# Shaping a nanobody against a Streptomyces SCP2 domain

The target is an SCP2 sterol-binding domain-containing protein from Streptomyces: MTDVDTGYARLATLIRATPDSGLNAALAAGPGGLDTALDTVFAHMASLVDPDRVKGEKGVFQYEITTDEGVKSRWLRVENDTCVAGRGTDDGADITIGIRLADLARLATGQLSGQRAFVTGRMKLKGNAMFGLKLGQWFRRD

The starting nanobody, numbered sequentially along its chain: DVQLQASGGGSVQAGGSLRLSCVASQNISDFQYMGWYRQVPGSQRERVALINSIRTFYAGSVEGRFTISRDNAKNSIYLQMNNLKPEDSAVYYCRAANPNDYWGQGTQVTVSS

Predicted structure:
Amino acid sequence: MTDVDTGYARLATLIRATPDSGLNAALAAGPGGLDTALDTVFAHMASLVDPDRVKGEKGVFQYEITTDEGVKSRWLRVENDTCVAGRGTDDGADITIGIRLADLARLATGQLSGQRAFVTGRMKLKGNAMFGLKLGQWFRRD
Amino acid sequence: DVQLQASGGGSVQAGGSLRLSCVASQNISDFQYMGWYRQVPGSQRERVALINSIRTFYAGSVEGRFTISRDNAKNSIYLQMNNLKPEDSAVYYCRAANPNDYWGQGTQVTVSS
Repeated sequence: MTDVDTGYARLATLIRATPDSGLNAALAAGPGGLDTALDTVFAHMASLVDPDRVKGEKGVFQYEITTDEGVKSRWLRVENDTCVAGRGTDDGADITIGIRLADLARLATGQLSGQRAFVTGRMKLKGNAMFGLKLGQWFRRD
Repeated sequence: DVQLQASGGGSVQAGGSLRLSCVASQNISDFQYMGWYRQVPGSQRERVALINSIRTFYAGSVEGRFTISRDNAKNSIYLQMNNLKPEDSAVYYCRAANPNDYWGQGTQVTVSS
């Protein structure tokens, strides 16, 4: 009966059930700790890209995520009509997005829109601002 | 080092079918994307079909005729190609990404009228 369960589905349920103040502890307590939770979240975010909307496009979105364990670095790279996620810092990033863990979690689950996150100051953008607009254009919601 | 072996190409008349296979040297559950791309001489490689953890995607020119699938136990993806047309003739490449890109060496598909 045990399925090819997506680790993201379990994380999304946990995130929706957890207040912002508890998210650092809740995600860190899971298997593989906060780093594995972030890997899962970023793999899911990458899977939302629409291949038709990114046809012929290339770009790198760097994330700097503030957590109780310090700043965690992740990136999303669009190329070959896909988006892939990786750990660390990509020096060629077109835009860098600073964000708190709780806000990132709400963005990933769809509880917080990218537009709301930007206008309320929950995302701090550095780099090519036109790439910031592409986050909503290239990625499917939910 | 990841190795991808594509096979199943060949010659077929228009309206025929072929099934391509791509076997990976490691667990395919480790990849964020796998898929099929094709290339004719003098053109850029184009996306045909993609698969990730949540869904599949197809180029408009093949939608309804081609089906991508995966078999984790065999570390393989497949491309079932039905109702083949001469414009489907190309070298077909499989790709896997995690986050490095890996490409197979390709398999020739030739569709004659």

Nothing here was tested at the bench; all structures and effects on binding are computed predictions.

## CDR1 and CDR3 along the target's strands

What do the replacements Y33N, A97T and P99Y do together? In CDR1, Y33 touches target A46 and T82. In CDR3, A97 grazes target V84, while P99 meets target W75, R77 and G86.

Prediction: The design ranks better and becomes the baseline. N33 trades a hydrogen bond to the target's A46 backbone for one to C83, T97 brushes target T82 and V84, and Y99 keeps proline's partners. Closer pairing with the strand may help, though no single replacement can take the credit.

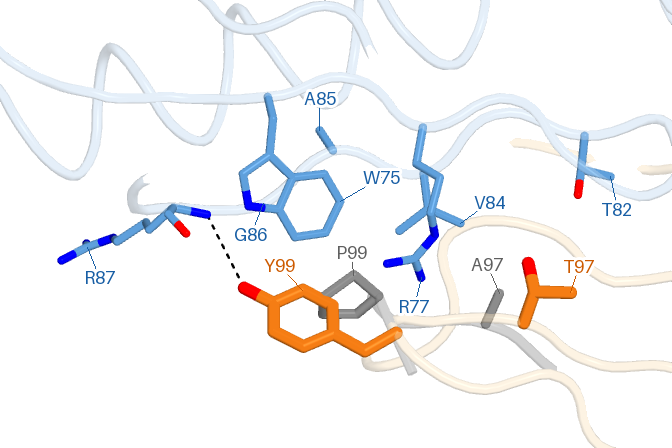
P99Y and A97T near target W75, R77, T82 and V84, with old side chains gray, new ones orange and target residues blue. These views use one predicted model apiece and draw its polar contacts as dashes; the text goes by what most predictions agree on, which may be fewer bonds.

Does D30N matter, at a CDR1 position with no steady target contact?

Prediction: The ranking is about level, so the baseline stays. N30 makes no lasting contact either, which probably explains why losing the charge matters little.

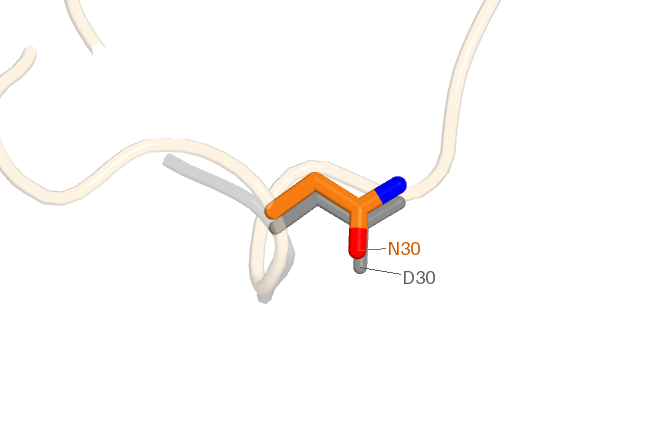
D30N, with no target residue near enough to draw.

Can lysine stand in for arginine through R95K? CDR3's R95 rests against target N80 and hydrogen-bonds to its backbone and to T82.

Prediction: The design ranks far worse. K95 keeps only the backbone bond, and framework Y37 loses its bond to target D81. Charge alone seems insufficient: arginine's flat guanidinium group offers more packing surface and more hydrogen-bond donors.

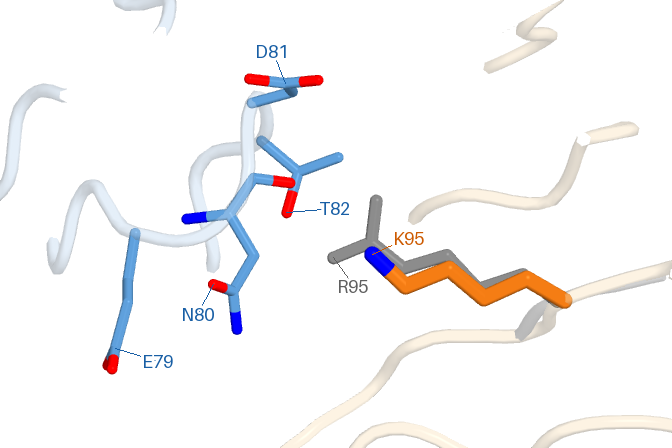
R95K beside target E79, N80, D81 and T82.

## The loops across strand and helix

How do Q32Y, N52T and R95N fare? Q32 touches target V84 and bonds to the A85 backbone, CDR2's N52 bonds to the backbone of target S47, and R95 holds target N80 and T82.

Prediction: The combination underperforms badly in silico. No reliable pose emerges, so new contacts cannot be read. Changing three hydrogen-bonding residues at once may remove too many anchors.

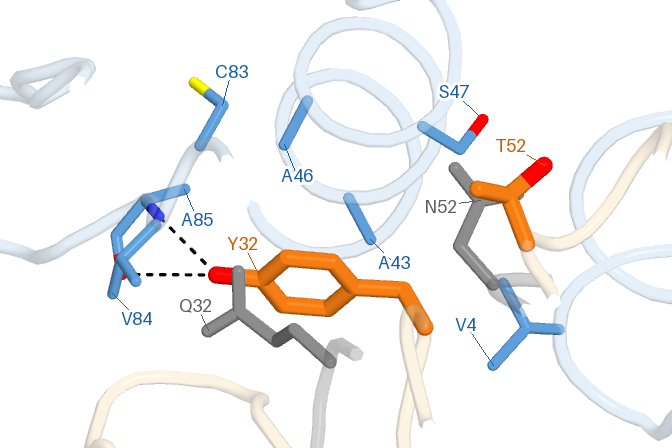
Q32Y and N52T near target S47, V84 and A85.

What about Q32I, N33K and I54L? Q32 and N33 line the target strand from T82 to A85, and CDR2's I54 lies against target H44, S47 and L48.

Prediction: This design ranks far worse, with no trustworthy placement on the target. Disturbing two neighbouring strand contacts is a plausible cause, but the three effects cannot be separated.

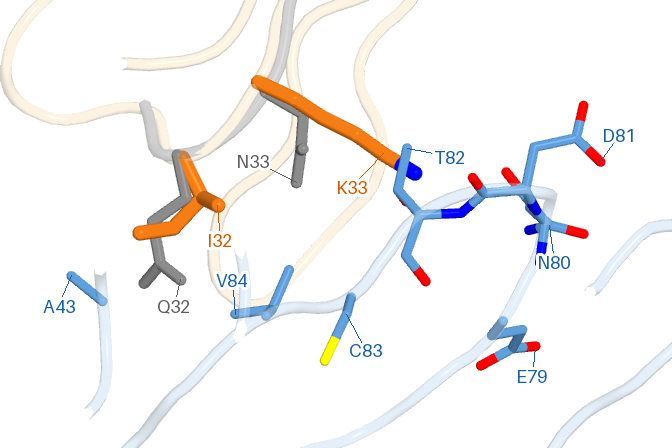
Q32I and N33K, laid onto the earlier design's pose, near target T82, C83 and V84.

Does the site accept L50F, S53F and R95N? In CDR2, L50 touches target P51 and T82, and S53 bonds to target S47. R95 engages target N80 and T82.

Prediction: The set is predicted to diminish binding sharply. F53 reaches target V4 and A43, but F50 loses target P51, N95 has no stable contact, and framework R47 loses its salt bridge to target D52. Given R95K, the missing arginine is a likely contributor.

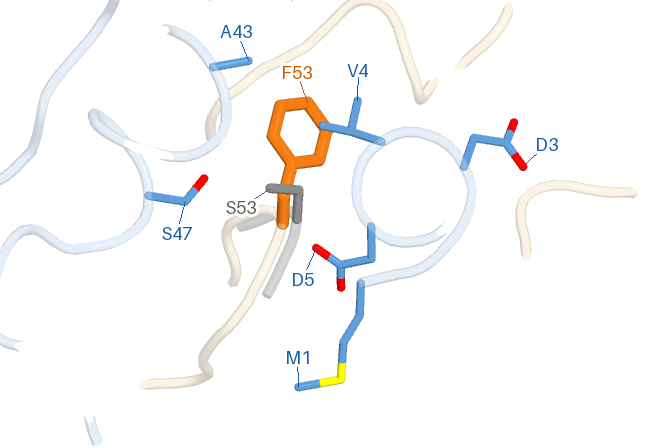
S53F near target V4, A43 and S47.

What follows from T97I, where threonine only skims target T82 and V84?

Prediction: The ranking falls steeply. I97 packs against target T82, while R95 loses its bond to that residue and its packing on target N80. The larger, nonpolar side chain may crowd the arginine.

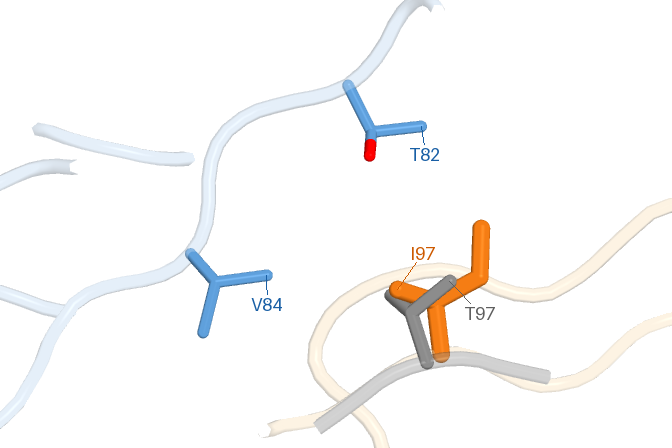
T97I beside target T82 and V84.

How does S53K work alongside R95N? These replace the serine bonded to target S47 and the arginine at target N80 and T82.

Prediction: The pair ranks far worse. K53 only grazes the target's N-terminal residues and S47, forming no salt bridge with nearby D3 or D5. N95 again lacks steady contact, and binder D101 loses its bond to target N80. Losing arginine could account for much of this.

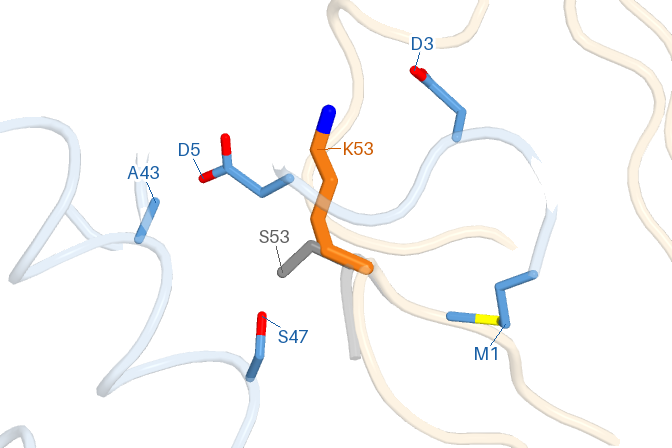
S53K near target M1, D3, D5 and S47.

What happens with S29V, N33Y and T97A, the last two restoring starting residues? S29 has no regular partner, N33 touches target T82 and bonds to the C83 backbone, and T97 brushes target T82 and V84.

Prediction: The design underperforms the baseline in silico. Y33 keeps target T82 but lacks the C83 bond, A97 grazes only target V84, and V29 finds no partner. This suggests that N33, T97 or both contribute to the earlier gain, although S29V clouds the comparison.

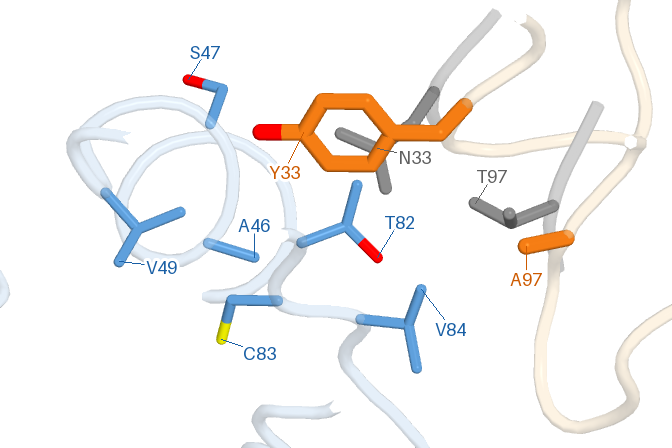
N33Y and T97A near target A46, T82, C83 and V84.

Is N33R tolerated on its own, in place of the asparagine at target T82 and C83?

Prediction: It ranks far worse, and the complex has no dependable pose. Together with the design containing N33K, this hints that long, positive side chains fit poorly here.

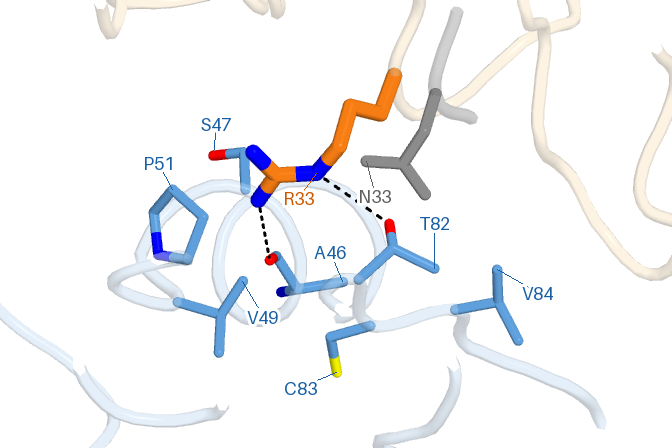
N33R near target A46, S47, T82 and C83.

## CDR2 and the target's helices

What does R55Y change? R55 leans on target L48 and hydrogen-bonds to the backbones of target L48, V49 and R140.

Prediction: The replacement is predicted to diminish binding. Y55 packs against target R140 but makes none of those bonds. Arginine can donate to several backbone carbonyls at once, which tyrosine's lone hydroxyl probably cannot match.

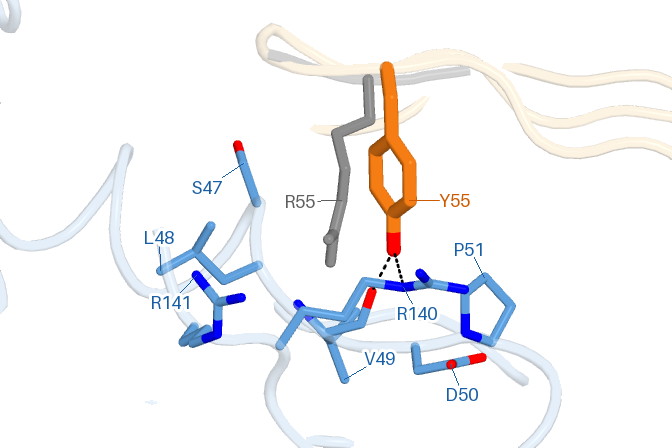
R55Y near target L48, V49 and R140.

How do S53Y and I54V compare with the baseline? S53 bonds to target S47, and I54 covers target H44, S47 and L48.

Prediction: The pair outperforms it in silico and is carried forward. Y53 packs against target V4, T6 and A43, with a backbone hydrogen bond to T2, while V54 keeps only target S47. Binder R70 also reaches target V4. The ring's wider coverage may outweigh lost contacts, including the bonds from Y37 and D101, but valine's share is unknown.

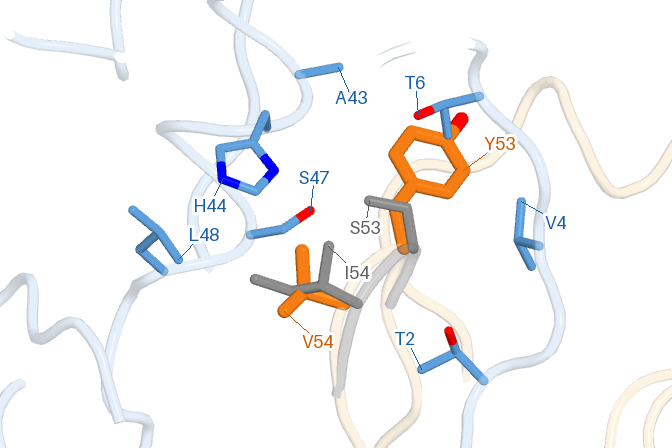
S53Y and I54V near target T2, V4, T6, A43 and S47.

Where do Y53V and F57Y lead? Y53 spans target T2, V4, T6 and A43, and CDR2's F57 rests on target P51.

Prediction: The design ranks worse. V53 touches only target T2 and V4. Y57 adds packing on target D50 and a bond to the V49 backbone, while R55 loses its own bond to that backbone. Either reduced coverage or competition with R55 could be responsible.

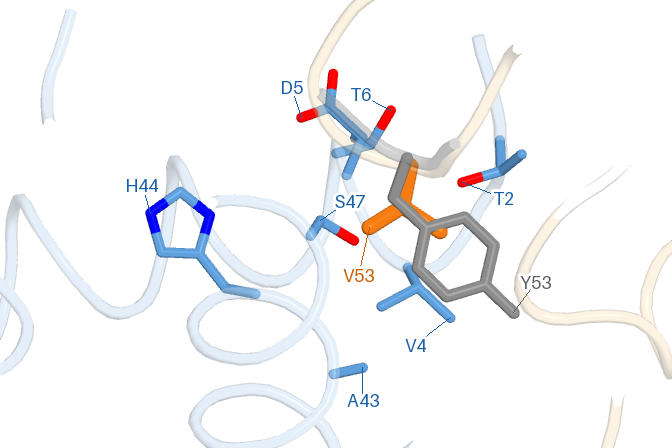
Y53V near target T2, V4, T6 and A43.

What does F57S do alone, replacing the ring against target P51?

Prediction: It is predicted to boost binding and becomes the baseline. S57 still touches target P51, Y37 regains target D81 and V54 gains target L48. However, R47 loses its salt bridge to target D81, and Y53 and R70 shed contacts too. A smaller residue may let its neighbours settle, but these mixed changes offer no clear explanation.

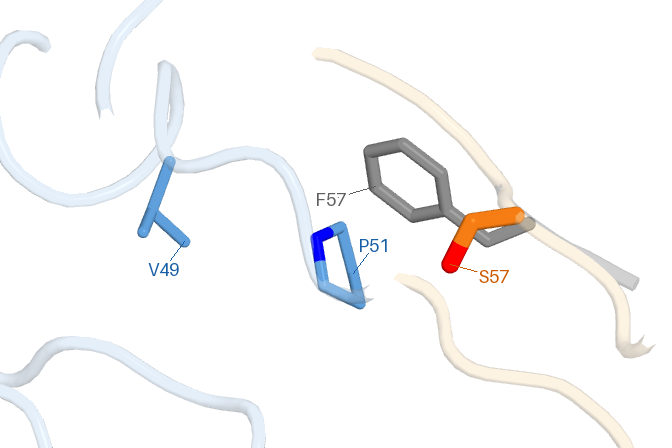
F57S beside target V49 and P51.

And L50G, which removes the side chain touching target P51 and T82?

Prediction: The design ranks worse and is set aside. G50 makes no steady contact, and R55 and Y99 each lose a bond to the target's backbone, despite gains near its N-terminus. Leucine likely fills space between helix and strand that glycine leaves empty.

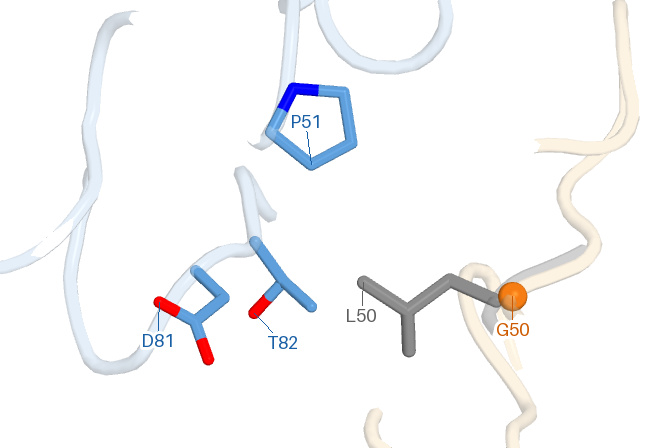
L50G near target P51, D81 and T82.

## The whole interface

The best design carries Y33N, S53Y, I54V, F57S, A97T and P99Y. It ranks far better than the start, and its predicted interface is confident.

Its sequence: DVQLQASGGGSVQAGGSLRLSCVASQNISDFQNMGWYRQVPGSQRERVALINYVRTSYAGSVEGRFTISRDNAKNSIYLQMNNLKPEDSAVYYCRATNYNDYWGQGTQVTVSS

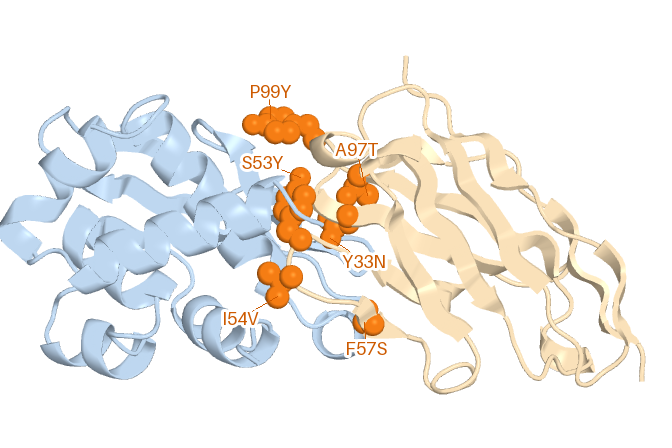
The final complex, with the target pale blue, the binder pale orange and side chains that differ from the start as orange spheres.

What does this target want? The predictions favor arginine at binder 95, against target N80, and at 55, where it bonds to the target's L48 and R140 backbones and forms a salt bridge with D142. They also favor leucine at 50, bridging target P51 and T82, and a small serine at 57.

With less certainty, since these arrived in groups, they favor compact polar residues at binder 33 and 97, and tyrosine at 53 over target V4 and A43, with valine beside it. Binder Q32, Y37, R47, N52 and Y99 complete the modelled interface, though none was varied alone.

The predictions argue against replacing R55 or R95, emptying position 50, putting isoleucine at 97, or placing a long positive side chain at 33.